Mutations in a nanobody directed at a DUF1318 domain-containing protein

The target was a DUF1318 domain-containing protein from Rhodospirillaceae, with the sequence: MTPTPPTATAHRPGLRRAMLALMAGPVLALSLAAGTAPAAAQSLDQLRANGQVCERPDGLLHVLSGGPGVQQTVDQINQQRLSTYQQVARDTNTKIEQVRIISGEKLRAKYGGCP

The starting nanobody had the sequence: QVQLQESGGGLVQAGGSLRLSCAASGNISRHYDMGWYRQAPGKERELVASIYIIMPPDYADSVKGRFTISRDNAKNTVYLQMNSLKPEDTAVYYCAAERLLYVSLRPLSEENYGYWGQGTQVTVSS

The site was largely helical, with hydrophobic residues such as Val88, Ile102 and Leu107 lying among the charged Asp91, Lys106 and Lys110. Initially, the nanobody's CDR1 met Asp91, Thr92 and Lys106, its CDR2 lay against Tyr85, Lys106, Leu107, Lys110 and Tyr111, and its CDR3 rested on Thr92. Residues are numbered sequentially along each chain, without an antibody numbering scheme, and all mutations were in the binder. Every structure and binding outcome described here was computed rather than measured.

(1) R30K/Y52W altered Arg30 in CDR1, which grazed the target's Gln87, Val88 and Asp91, and Tyr52 in CDR2, which grazed Lys110. In the prediction, the pair seemed to hurt binding. No reliable pose emerged, so the effects of changing the positive group and enlarging the ring could not be separated.

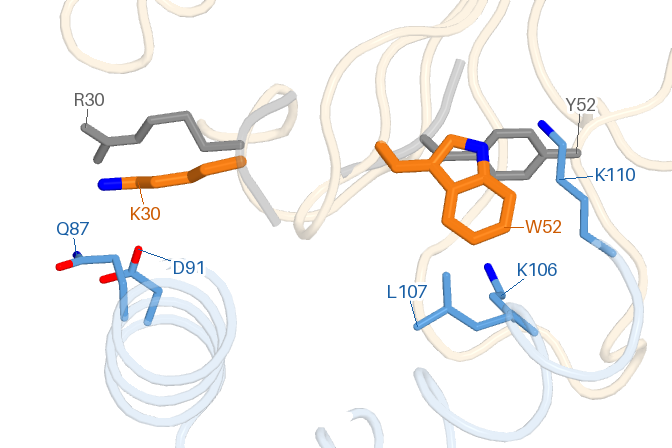
R30K/Y52W near the target's Gln87, Asp91, Lys106, Leu107 and Lys110, with old side chains in gray, new ones in orange and target residues in blue. The close-ups each come from a single predicted structure, whose polar contacts are dashed; the text follows the consensus of the predictions, so the two can differ.

(2) Y102F removed the hydroxyl from the binder's Tyr102, a CDR3 residue in marginal contact with the target's Ile102. Relative to the starting design, this did essentially nothing to predicted binding. The pose shifted, but phenylalanine made the same light contact, suggesting that the hydroxyl had contributed little.

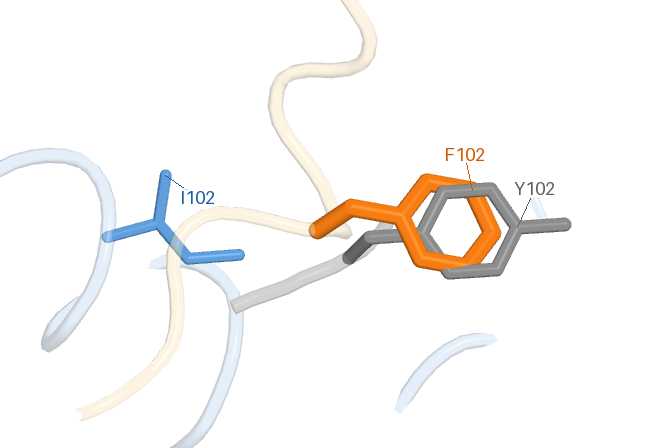
Y102F beside the target's Ile102.

(3) M55L/E98T/Y102V changed Met55 in CDR2, which packed against the target's Lys106, Leu107, Lys110 and Tyr111, along with Glu98 and Tyr102 in CDR3, which only brushed Lys106 and Ile102, respectively. Affinity was estimated to be lower than that of the starting design. The complex could not be modelled with confidence, and no single mutation could be blamed.

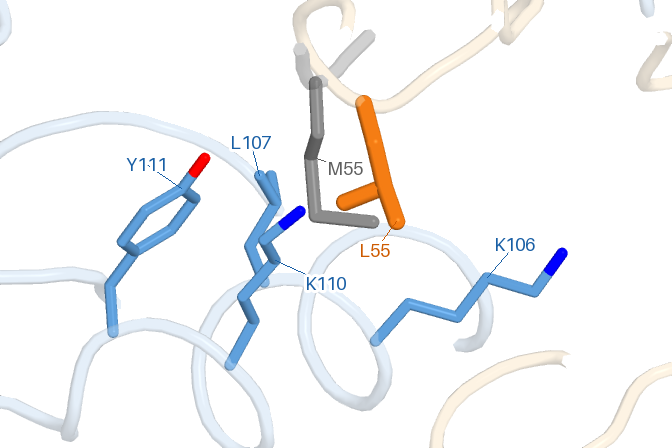
M55L among the target's Lys106, Leu107, Lys110 and Tyr111.

(4) I54N/P57Q/L100M replaced Ile54 in CDR2, which rested on the target's Tyr85 and Leu107, and Pro57, which had no consistent partner. It also replaced Leu100 in CDR3, which lay loosely against Val88, Val99, Ile102 and Lys106. The combination appeared to weaken modelled binding, and it gave no dependable pose. A polar amide at position 54 would be a poor match for its hydrophobic partners, although the other mutations may have contributed.

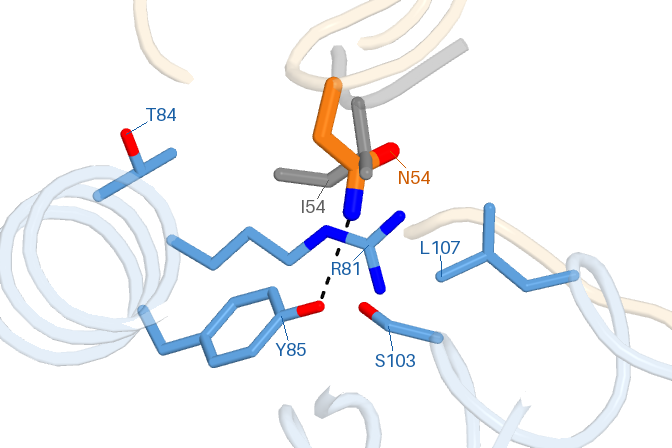
I54N with the target's Tyr85, Leu107 and neighbouring residues.

(5) M55I changed only the methionine lying against the target's Lys106, Leu107, Lys110 and Tyr111. Its computed effect, relative to the starting design, was to reduce binding. The pose became uncertain. Isoleucine is also hydrophobic, but it branches next to the backbone, which may have crowded the loop or prevented the side chain from reaching its partners.

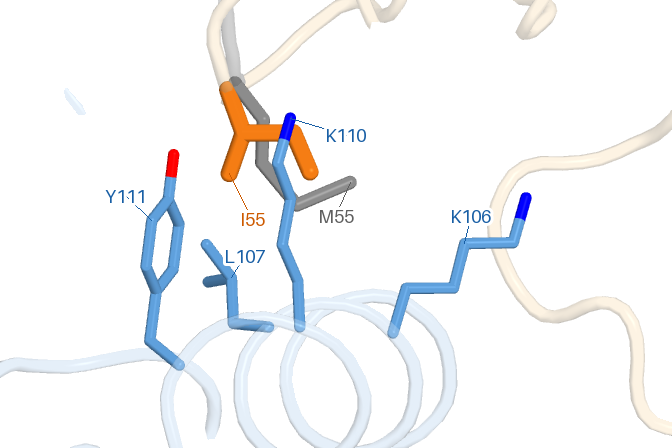
M55I laid onto the earlier design's pose, with the target's Lys106, Leu107, Lys110 and Tyr111.

(6) P56G removed the ring of Pro56, a CDR2 residue that made a backbone hydrogen bond with the target's Lys110. Estimated affinity was close to that of the starting design. In a shifted pose, Gly56 made backbone hydrogen bonds with both Lys110 and Tyr111. The cost of ordering a more flexible loop may have offset the added bond.

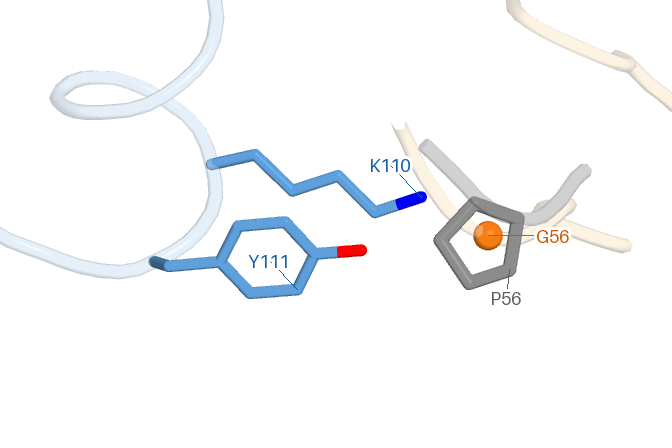
P56G beside the target's Lys110 and Tyr111.

(7) P56K/D58P replaced the same proline and the nearby Asp58, which lightly touched the target's Lys110. These mutations seemed to harm predicted binding, and the nanobody could not be placed reliably. Adding a positive charge and removing a negative one near a target lysine may have been unfavorable, or relocating a proline may have distorted CDR2.

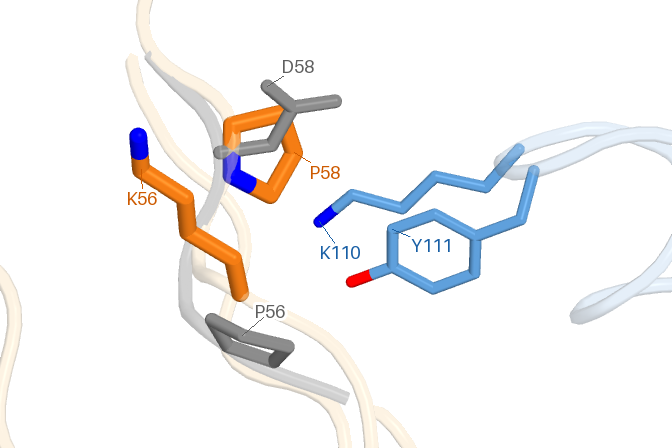
P56K/D58P laid onto the earlier design's pose, near the target's Lys110 and Tyr111.

(8) D58N/E98I neutralized two acidic residues, Asp58 in CDR2 and Glu98 in CDR3, which skimmed the target's Lys110 and Lys106, respectively. Compared with the starting design, the variant was predicted to reduce binding. No trustworthy pose was obtained. Charges attract without close contact, so one or both acids may have helped to draw the nanobody toward these lysines.

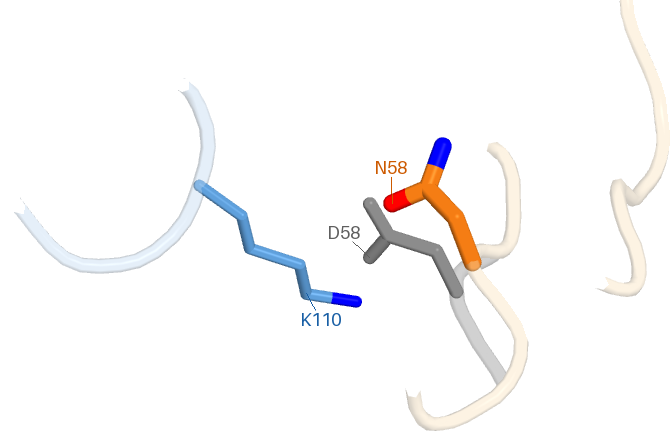
D58N near the target's Lys110.

(9) L100F put an aromatic ring in place of the CDR3 leucine that barely reached the target's Val88, Val99, Ile102 and Lys106. Affinity was estimated to be higher than that of the starting design, making this the best design so far. The pose shifted, with Phe100 packing against Val88 and Lys106 and forming a backbone hydrogen bond with the latter, while Met55 lost its packing there. The broader side chain probably filled space that leucine had left open.

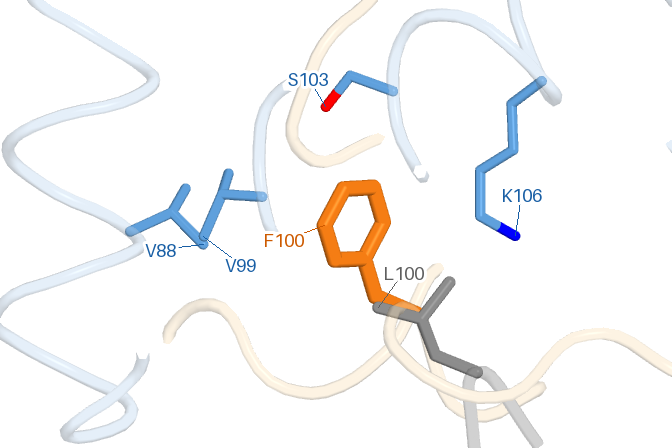
L100F with the old binder laid onto the new pose, among the target's Val88, Val99, Ser103 and Lys106.

(10) I53Y/Y113I, made on the L100F design, changed Ile53 in CDR2, which brushed the target's Thr84 and Val88, and Tyr113 in CDR3, which had no steady contact. The pair seemed to help binding in the model, and both mutations were carried forward. Tyr53 packed against Val88 and Ser103 and hydrogen-bonded to Ser103, whereas Ile113 still had no steady partner. As the pose shifted, Glu98 formed a salt bridge with Lys106 and Met55 regained its packing there. Phe100 exchanged its Lys106 contacts for packing on Thr92, which Leu101 left. The contacts pointed to Tyr53, but this design did not isolate its effect.

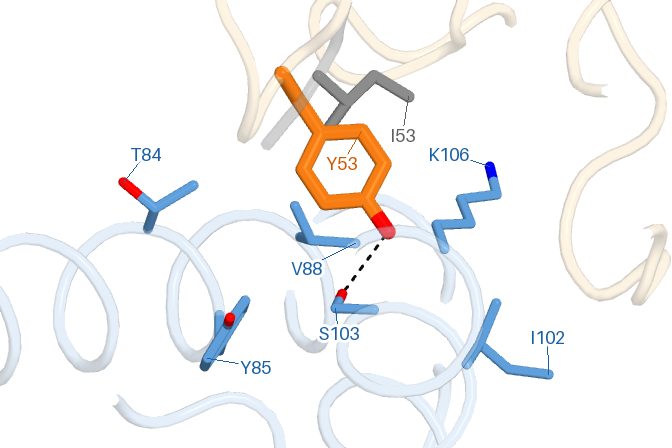
I53Y among the target's Thr84, Tyr85, Val88, Ser103 and Lys106.

(11) L101I replaced the CDR3 leucine that now rested on the target's Gln98. Relative to the best design so far, it made essentially no difference to computed binding and was not kept. Ile101 had no steady contact, and the binder's Val103 lost its packing on Glu105. New packing may have compensated, as the binder's Tyr53, Tyr102 and Leu105 settled against the target's Tyr85, Ile102 and Glu105, respectively.

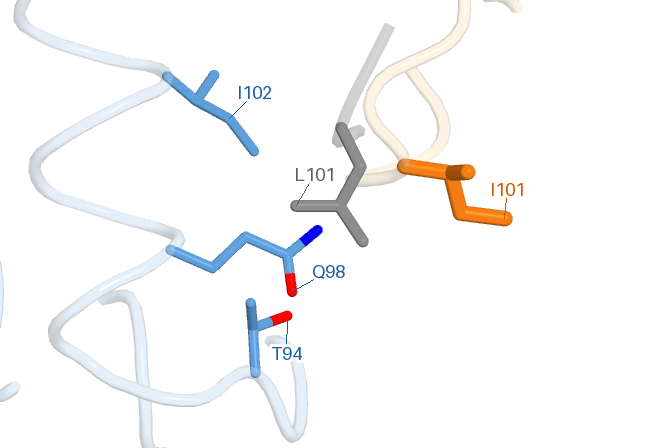
L101I near the target's Thr94, Gln98 and Ile102.

(12) H31S shortened His31 in CDR1, which packed against the target's Val88, Asp91 and Thr92. Estimated affinity exceeded that of the best design so far, and the mutation was retained. Ser31 still packed against Val88 and Asp91 and added a hydrogen bond to Asp91. The binder's Asn27, Tyr32 and Tyr53 gained packing on Asp91, Thr92 and Tyr85, respectively. A small hydroxyl-bearing side chain probably suited the carboxylate while letting the loop sit closer.

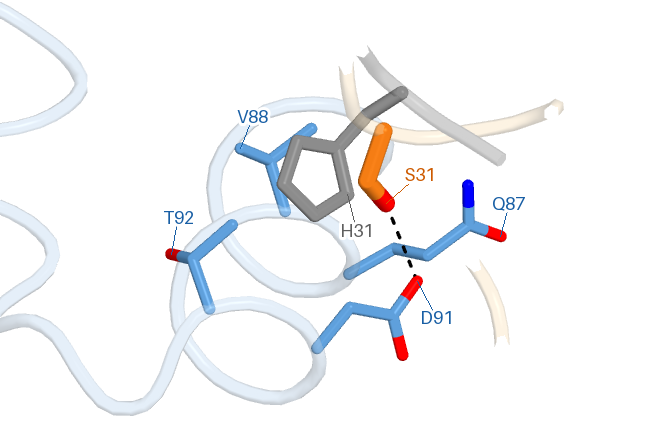
H31S beside the target's Gln87, Val88, Asp91 and Thr92.

(13) Y53I reverted the CDR2 tyrosine, which packed against the target's Tyr85, Val88 and Ser103 and hydrogen-bonded to Ser103. The reversion appeared to hurt predicted binding, so the H31S design remained the best design so far. Ile53 only grazed Thr84 and Val88. Arg30 gained a backbone hydrogen bond with Gln87 and Leu101 packed against Gln98, but these apparently did not make up for the lost ring and hydroxyl. This single mutation supported a contribution from Tyr53 in that background.

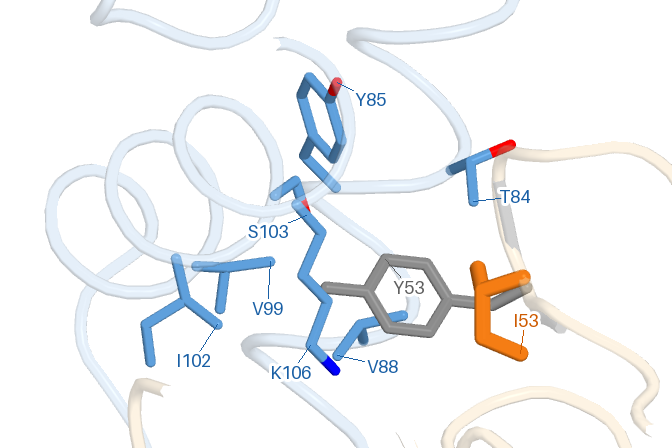
Y53I among the target's Thr84, Tyr85, Val88 and Ser103.

(14) Y32F/D33S changed two CDR1 residues: Tyr32, which rested on the target's Thr92, and Asp33, which formed a salt bridge with Lys106. The predicted effect was to reduce binding greatly relative to the best design so far. Neither new residue held a steady contact, and packing was also lost between Arg30 and Gln87 and from Asn27 and Ser31 to Asp91. Losing the salt bridge plausibly loosened the whole loop, although removal of the tyrosine hydroxyl may have shared the blame.

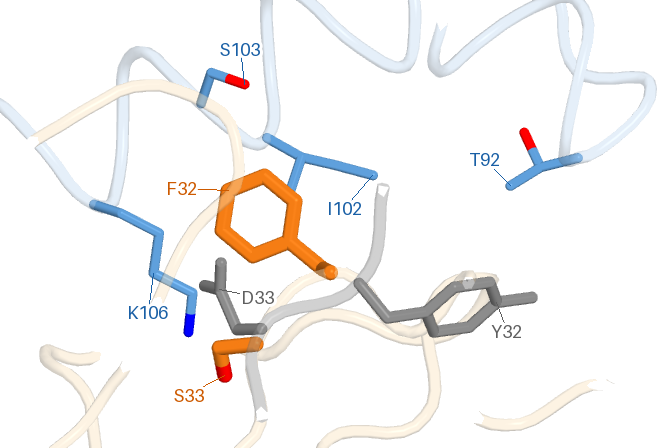
Y32F/D33S near the target's Thr92, Ile102, Ser103 and Lys106.

(15) R30F/Y53I/M55L changed Arg30, which now packed against the target's Gln87 and formed a salt bridge with Asp91. It also replaced Tyr53, with its contacts to Tyr85, Val88 and Ser103, and Met55, which lay against Lys106, Leu107, Lys110 and Tyr111. Affinity was estimated to be higher than that of the best design so far, and all three mutations were kept. Phe30 spread across Thr84, Gln87, Val88 and Asp91, Ile53 merely brushed Thr84 and Val88, and Leu55 retained Leu107 and Lys110. Pro56 packed against Tyr111 and Phe100 recovered its Lys106 contacts. Ser31 lost its Val88 contact and its hydrogen bond to Asp91, and Asn27 no longer packed on Asp91. Since Y53I alone had been unfavorable, the gain presumably required R30F, M55L or both. The broad packing of Phe30 was a plausible cause, but it was not tested separately.

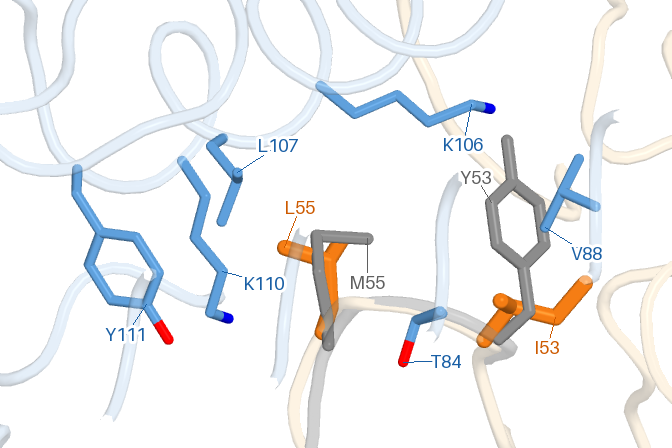
Y53I/M55L with the old binder laid onto the new pose, near the target's Thr84, Val88, Lys106, Leu107, Lys110 and Tyr111.

Design 15 was the best overall, with a confidently modelled interface and predicted binding far better than at the start. It carried R30F/H31S/M55L/L100F/Y113I, with position 53 restored to isoleucine.

Its sequence was: QVQLQESGGGLVQAGGSLRLSCAASGNISFSYDMGWYRQAPGKERELVASIYIILPPDYADSVKGRFTISRDNAKNTVYLQMNSLKPEDTAVYYCAAERFLYVSLRPLSEENIGYWGQGTQVTVSS

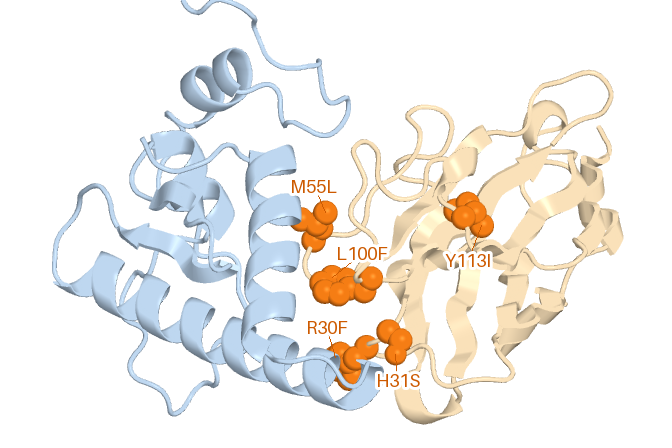
The whole final complex, with the target in pale blue, the binder in pale orange and side chains that differ from the start as orange spheres.

Taken together, the predictions favored hydrophobic coverage of the target's helices, supported by a few polar contacts. Around the target's Val88, they favored phenylalanine at binder position 100 and, less certainly, at position 30. The binder's Ile54 covered Tyr85 and Leu107, while methionine or, in the final combination, leucine at position 55 covered Leu107 and Lys110, with Pro56 against Tyr111. The binder's Leu101 and Val103 completed the packing around the target's Ile102. Among polar contacts, the predictions favored an acid at position 33 opposite Lys106 and a small residue at position 31 near Asp91, where Asn27 supplied the final hydrogen bond. Tyrosine at position 53 was useful in one background but was absent from the best design. The predictions argued against isoleucine at position 55 and, on the evidence of combined mutations only, against a polar residue at position 54 or the removal of acids facing Lys106 and Lys110.